The target is a VRR-NUC domain protein from Rhodobacterales.

Target sequence: MNRVDRESPIQIQIVEYLRSVLPAGCMVHHCKNEINKRGKGIAIELAKAKRKGAITGFPDLLVLNYANVGPCFFEVKAEGNYATDTQKEVHEQLRALGYRVAVVRSVEDVRESLRKWAVGTREITSNWRSVGEIAAEMVKGQKDE

Starting minibinder: MKLLKAEEEPLPGGIKLFRLWWRNEDTGNEFLLKIFVFKNGDPSFVFENATEDESERVLEILRERQ

Predicted complex (target, then binder):
């Protein structure tokens, strides 16, 4: 039985954000971890995927930045969900190799991770809190045309 | 600068995303401003396909509407 996929909308927006704010030439890659089969075929497909080099529990997103910044990884979760034990083991191994990994549930979590890791972005930050109302009025003006 | 289109989208975590498409009437360049408004009300701005001059002018236009 398929569960409600609350992660895909979040992941799509995180990819959009990352591709917007990272320097030109950076890549954001979805590491495909899904198996479409159920029941009797799942074990066979999992074993085949592992022989092809898949790592169970690998993070959802790989960010490839310039060599002096290096790659980082994001595990996407819906609000209220957590990394599985298998995912945590992979995250620990990635960190032991020197890579940065974070579990994220929103664009804000991604933004915070980039700041903590000192990964430069094209984002212009501000405390101009009235701009949201200005933007909303501009959206309304377009609809009234 | 001419505003071509404006959209608003709610994002997870109480974030709002505004997309404002612009045209530079002097050069014909079309570009996008994304405004992320975070839960605490603080914004961030991301320009796609805009020159530095174009980004500065759009921010001035927004300030003038304040």
């Amino acid at each position: 039985m398929n569960r409600v996929d609350r992660e895909s909308p979040i992941q799509i927006q995180i990819v959009e954000y990352l591709r917007s704010v990272l320097p030109a030439g950076c890549m954001v890659h979805h590491c495909k971890n899904e198996i479409n089969k159920r029941g009797k075929g799942i074990a066979i497909e999992l074993a085949k995927a592992k022989r092809k080099g898949a790592i169970t529990g690998f993070p959802d997103l790989l960010v490839l930045n310039y060599a002096n910044v290096g790659p980082c990884f994001f595990e996407v979760k819906a609000e209220g969900n957590y990394a599985t034990d298998t995912q945590k083991e992979v995250h620990e191994q990635l960190r032991a190799l020197g890579y940065r990994v974070a579990v994220v549930r929103s664009v804000e979590d991604v933004r915070e991770s980039l700041r903590k890791w000192a990964v430069g972005t094209r984002e212009i930050t501000s405390n101009w809190r009235s701009v949201g109302e200005i933007a909303a009025e501009m959206v309304k003006g377009q609809k009234d045309e | 600068m001419k505003l071509l289109k404006a959209e608003e989208e709610p994002l997870p975590g109480g974030i709002k995303l505004f997309r404002l498409w612009w045209r530079n009437e002097d050069t014909g360049n079309e570009f996008l401003l994304k405004i992320f408004v975070f839960k605490n009300g603080d914004p961030s701005f991301v320009f796609e396909n805009a020159t530095e001059d174009e980004s500065e002018r759009v921010l001035e236009i927004l300030r003038e509407r304040q």

Every structure and outcome here reflects how a prediction model sees the interface, and none comes from an experiment.

## Variant 1: K34R and F45M

Binder Lys34, on strand 3, forms a salt bridge with target Glu16 and a hydrogen bond with Ser20. Binder Phe45, on strand 4, pairs its backbone with target Ile124 and rests against Ile124, Trp128 and Val131. With both replaced, predicted affinity decreases, and the starting design remains the current lead.

Arg34 only leans on Ser20, Met45 misses Val131, and binder Pro43 loses its backbone hydrogen bond to target Ser126. Either substitution could be responsible.

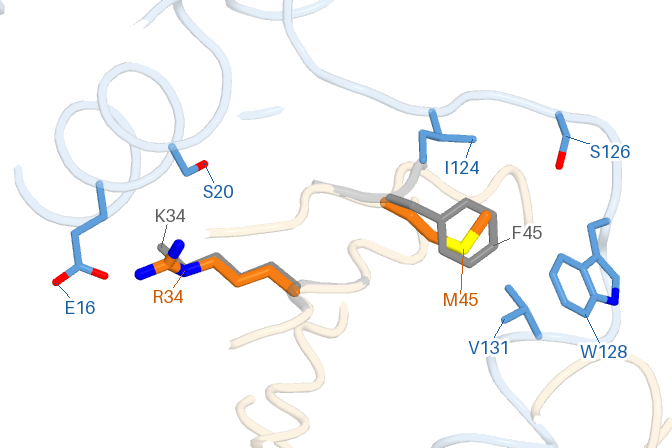
K34R and F45M, with old side chains in gray, new ones in orange, and target residues including Glu16, Ser20, Ile124 and Trp128 in blue. These views use one predicted model apiece and draw its polar contacts as dashes; the description keeps to bonds found in a majority of the models.

## Variant 2: G41W

Binder Gly41, on strand 4, only grazes target Arg129. Tryptophan here brings a large predicted loss and is dropped.

Trp41 reaches target Glu108, Arg111, Glu112 and Arg115, while binder Pro43 stops packing against target Ser126 and Asn127. The bulky ring probably gains its contacts by shifting the neighboring strand.

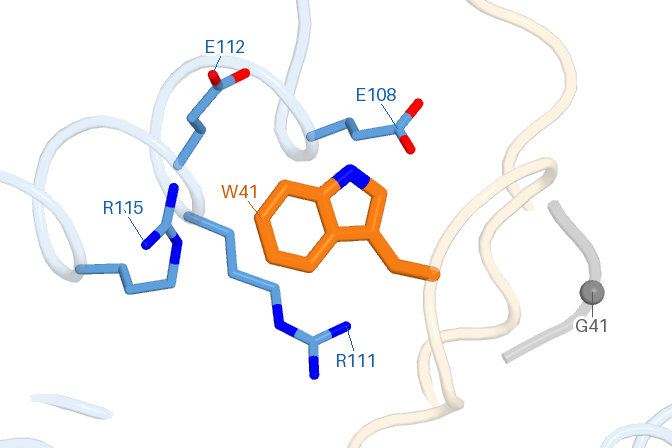
G41W near target Glu108, Arg111, Glu112 and Arg115, with the old binder overlaid on the new pose.

## Variant 3: I15T

Binder Ile15, on strand 2, lies against target Val107 and Glu108. The threonine variant is expected to be a stronger binder and becomes the current lead.

Thr15 makes little contact with Glu108, which now hydrogen-bonds to the backbone of binder Lys39. A polar side chain may suit this acidic neighbor better than a purely hydrophobic one.

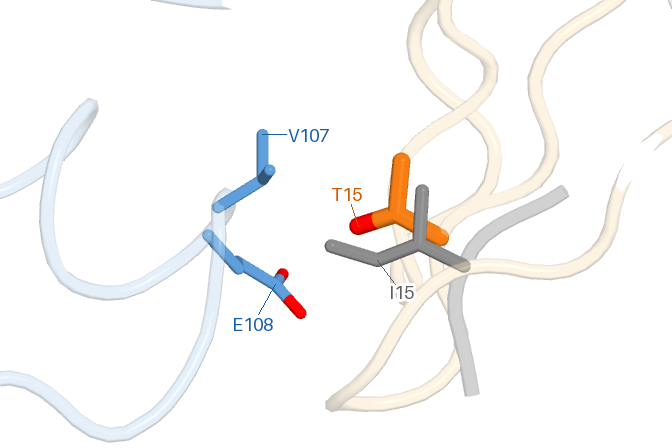
I15T beside target Val107 and Glu108.

## Variant 4: W22Y

Binder Trp22, on strand 2, rests on target Met138. With tyrosine, predicted affinity is about the same, so Trp22 stays.

The smaller ring hardly reaches Met138, but binder Leu20 now packs there, which may compensate.

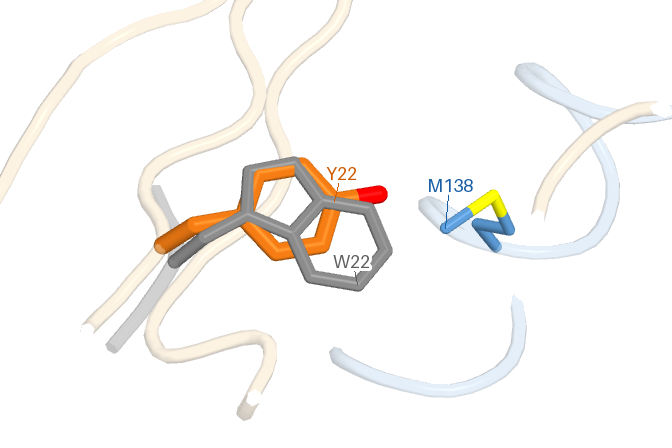
W22Y next to target Met138.

## Variant 5: R19K and V46F

Binder Arg19, on strand 2, forms a salt bridge with target Glu16, and binder Val46, on strand 4, touches target Ser20 and Glu123. This variant is less likely to bind, by the model, and is set aside.

Lys19 keeps the salt bridge, while Phe46 trades Glu123 for target Arg122. Hydrogen bonds from binder Pro43 to target Ser126 and binder Ser44 to target Arg111 disappear. Strand 4 may be disturbed, though neither substitution is tested alone.

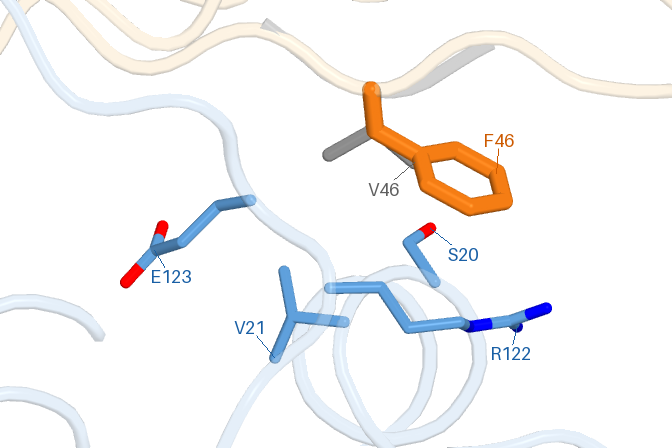
V46F among target Ser20, Val21, Arg122 and Glu123.

## Variant 6: E7S and Q66M

Binder Glu7, on strand 1, skims target Val139, while the binder's terminal Gln66 touches and hydrogen-bonds to target Trp128. The result is a predicted loss, and the current lead stands.

Ser7 remains peripheral. Met66 contacts Trp128 and target Ile134 without the hydrogen bond, and binder Leu62 leaves Trp128. A looser hold on that tryptophan is plausible, but the two effects cannot be separated.

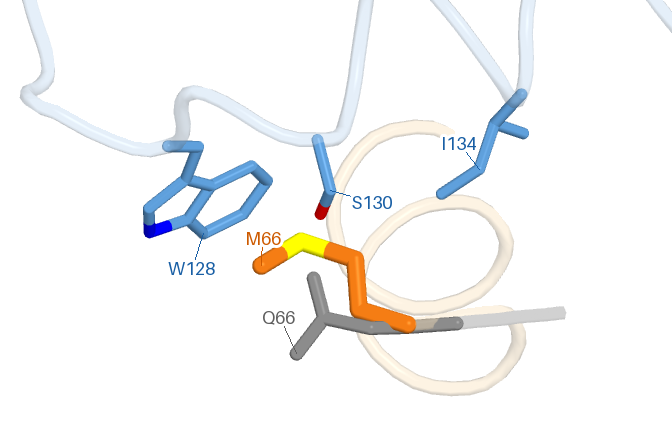
Q66M with target Trp128, Ser130 and Ile134.

## Variant 7: P43A and R65M

Binder Pro43, on strand 4, bonds backbone to backbone with target Ser126 and nestles among Ser126, Asn127, Trp128 and Val131. Arg65, on the binder's helix, lies on target Ile134 and Met138. Predicted affinity decreases sharply, and neither substitution is kept.

Met65 retains the arginine's contacts. Ala43 keeps the backbone bond but none of the packing, and binder Asp42 loses its salt bridge to target Arg129. Removing the proline ring seems the likelier cause, although this variant does not isolate it.

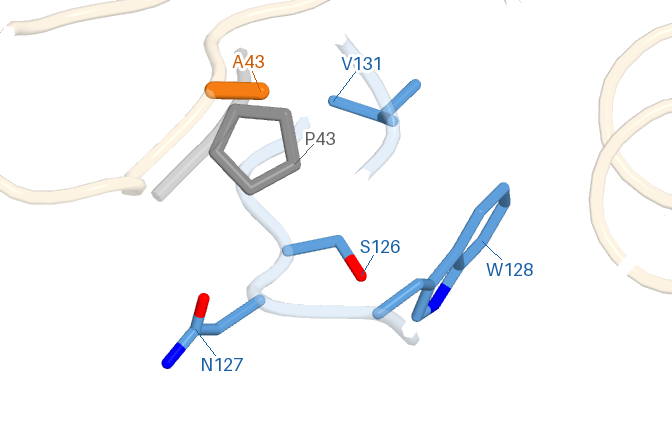
P43A against target Ser126, Asn127, Trp128 and Val131.

## Variant 8: L20F and E48F

Binder Leu20, on strand 2, has only marginal contact with target Met138, as does binder Glu48, on strand 4, with target Ser20. Predicted affinity increases, and both substitutions enter the current lead.

Phe20 covers Ala135, Met138 and Val139 on a target helix, and Phe48 lies against target Ser20 and Arg122. Binder strand 1 also picks up target Gln142. The rings probably fill underused space, though the share of each is unknown.

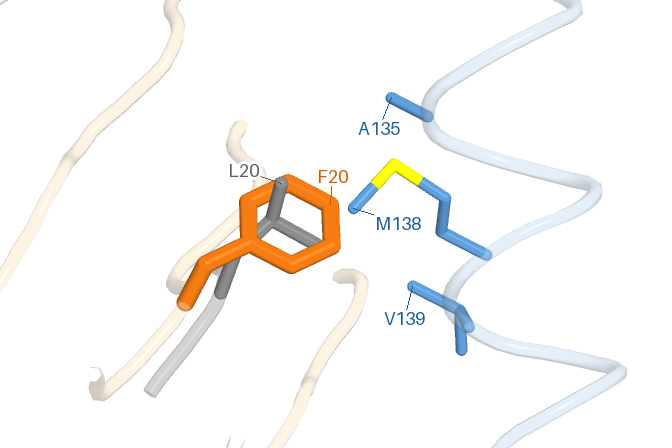
L20F facing target Ala135, Met138 and Val139.

## Variant 9: D42S

Binder Asp42, on strand 4, touches target Asn127 and forms a salt bridge with Arg129. The serine variant is expected to be a weaker binder, so Asp42 stays.

Ser42 only brushes target Arg111, Ser126 and Arg129. A short, neutral side chain cannot replace the charge pair, which likely explains the loss.

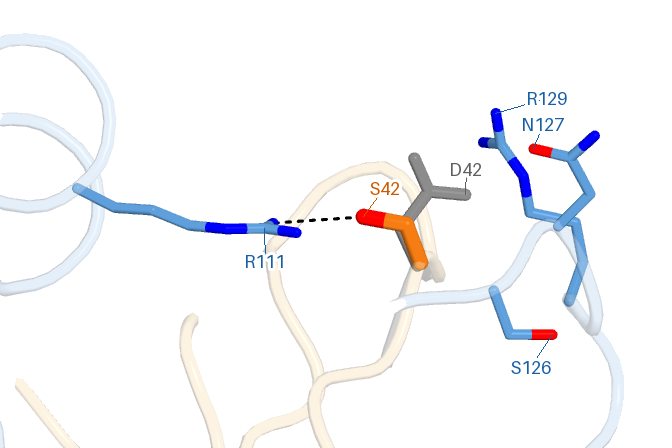
D42S near target Arg111, Ser126, Asn127 and Arg129.

## Variant 10: K34Y and V37S

On binder strand 3, Lys34 makes its polar contacts with target Glu16 and Ser20, and Val37 sits against target Gly132. Together the substitutions give a predicted loss and are not carried forward.

Tyr34 packs against Glu16 and Ser20, with a hydrogen bond to Glu16 replacing the salt bridge. Ser37 scarcely meets Gly132. Glycine leaves room on a helix surface that valine may fill better than serine, but this variant alone cannot assign the cause.

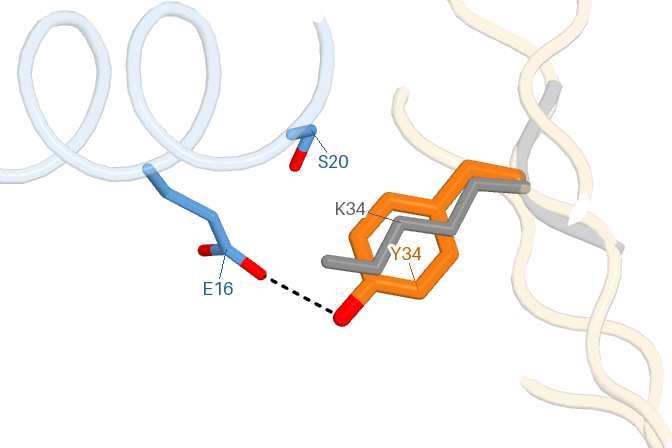
K34Y beside target Glu16 and Ser20.

## Variant 11: F18M and G41K

Binder Phe18, on strand 2, spans target Ala135, Ala136 and Val139, while binder Gly41 lies at the fringe of target Trp128 and Arg129. By the model, the variant is less likely to bind, leaving the current lead unchanged.

Met18 keeps the alanines but loses Val139. Lys41 touches target Glu108 and forms a salt bridge with Glu112. Reduced helix coverage, added bulk at position 41, or both may outweigh the new charge pair.

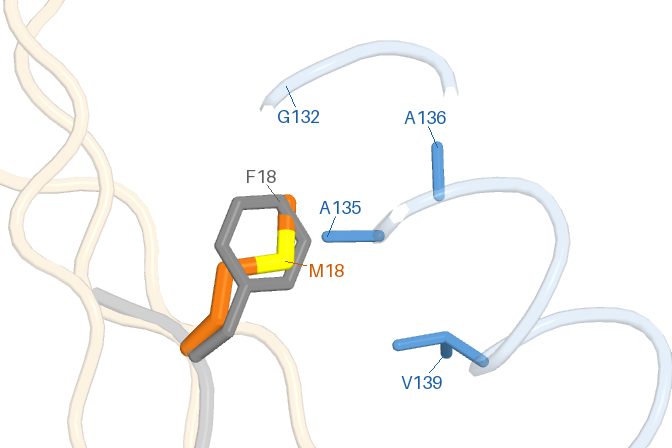
F18M over target Gly132, Ala135, Ala136 and Val139.

## Variant 12: P12H

Pro12, in the loop between binder strands 1 and 2, contacts target Pro9 and Gln13. Histidine yields a predicted gain and joins the current lead.

His12 rests on target Ile10 and makes a backbone hydrogen bond to Gln13, and binder Leu11 gains target Val107. Proline restricts the backbone and lacks an amide hydrogen, so removing it may let the loop settle and form this bond.

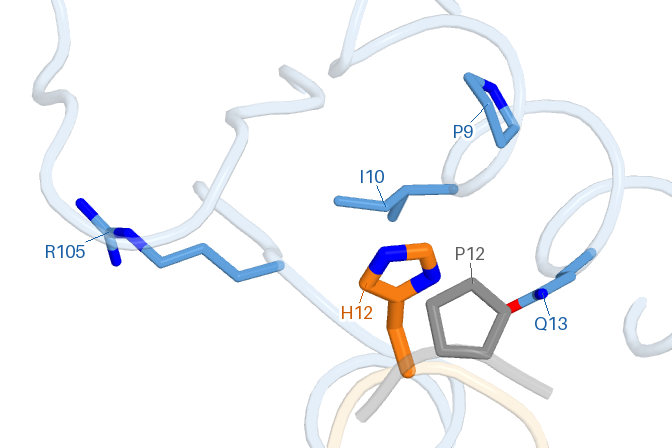
P12H with target Pro9, Ile10, Gln13 and Arg105.

## Variant 13: K34Y

Binder Lys34, still engaging target Glu16 and Ser20, is now replaced on its own. Predicted affinity is essentially unchanged, and lysine is retained.

Tyr34 again hydrogen-bonds to Glu16 and packs against both residues, apparently a fair exchange for the salt bridge. This points to V37S as the liability in variant 10, although the current lead has since changed at position 12.

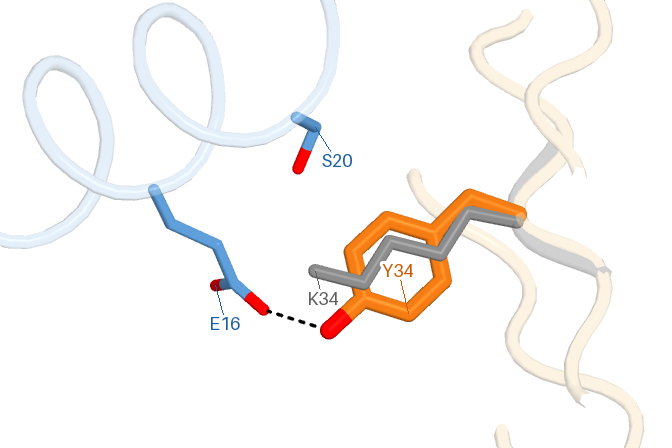
K34Y with target Glu16 and Ser20.

## Variant 14: R19Y and F45L

Binder Arg19 pairs its charge with target Glu16, and binder Phe45 contacts target Ile124, Trp128 and Val131. This variant is expected to be a much weaker binder and is discarded.

Tyr19 loses the salt bridge. Leu45 holds only Ile124, and binder Pro43 loses both Trp128 and its backbone bond to target Ser126. The resemblance to variant 1 suggests that the phenyl ring helps seat strand 4, though both variants carry a second substitution.

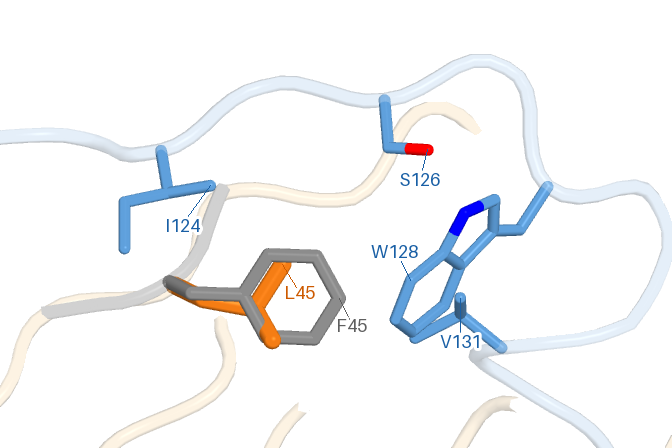
F45L among target Ile124, Ser126, Trp128 and Val131.

## Variant 15: K5M

Binder Lys5, on strand 1, is only just in reach of target Gln142. Methionine brings no clear predicted gain or loss and is not adopted.

Met5 is similarly remote, which suggests that this side chain contributes little to the interface.

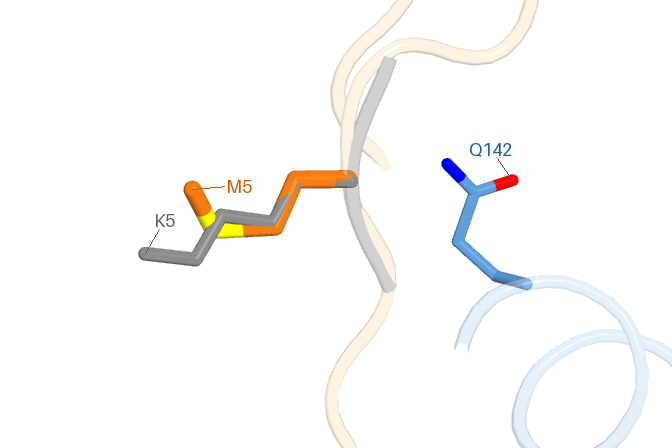
K5M near target Gln142.

## Variant 16: T15H

In the current lead, binder Thr15 hydrogen-bonds to target Glu108. The histidine variant is about as likely to bind, by the model, so threonine stays.

His15 packs against target Val107 and Glu108, while the hydrogen bonds to Glu108 from this position and binder Lys39 are lost. Packing may offset them. Since isoleucine also packed here, polarity seems to matter more than small size.

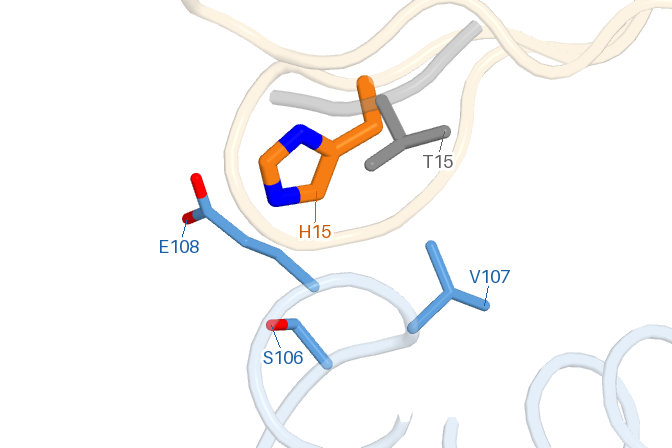
T15H beside target Ser106, Val107 and Glu108.

## Variant 17: H12V

Binder His12 touches target Ile10 and has a backbone hydrogen bond to Gln13. With valine, predicted affinity holds about level, and His12 remains.

Val12 makes the same contacts, supporting the idea that the earlier gain comes from removing proline more than from histidine's own chemistry.

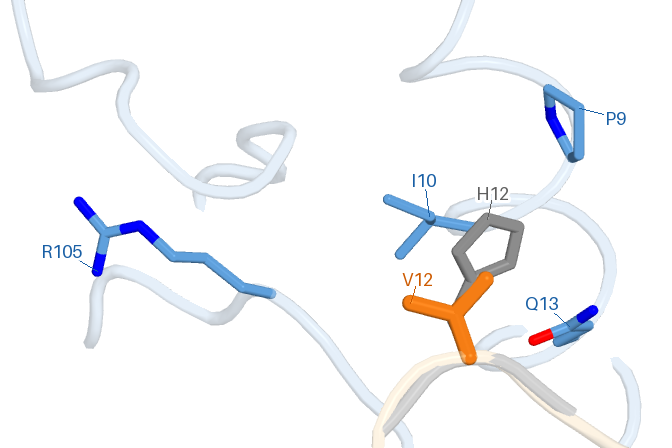
H12V with target Pro9, Ile10, Gln13 and Arg105.

## The final design

The best design is variant 12, which carries P12H, I15T, L20F and E48F. It is expected to be a much stronger binder than the start, and its interface is predicted with confidence.

Final sequence: MKLLKAEEEPLHGGTKLFRFWWRNEDTGNEFLLKIFVFKNGDPSFVFFNATEDESERVLEILRERQ

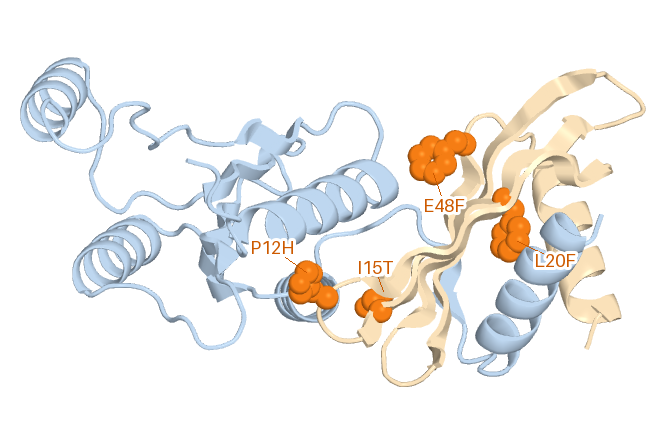
The final complex, with the target in pale blue, the binder in pale orange and the side chains that differ from the start as orange spheres.

## What this target wants from a binder

The predictions favor a binder strand that pairs with the backbone of target Ile124 and Ser126. On that strand, they favor acidic Asp42 opposite target Arg129, and the rings of Pro43 and Phe45 against target Trp128 and Val131.

They also favor hydrophobic cover for the target helix from Gly132 to Val139, supplied by binder Phe18, Phe20 and Val37. Elsewhere, the preferred design sets binder Arg19 against target Glu16, binder Phe48 against target Ser20, and binder Gln66 against target Trp128. Apart from Asp42, the evidence for all these residues comes from paired substitutions and is less certain.

Single substitutions favor histidine or valine over proline at binder position 12, and polar threonine or histidine at position 15. Tyrosine is tolerated at 22 and 34, as is methionine at 5.

The predictions argue against bulk at binder position 41, serine at 42 and probably 37, and, more tentatively, removing the rings at 43 and 45 or enlarging Val46. Added contacts do not appear to pay when they unsettle the paired strand.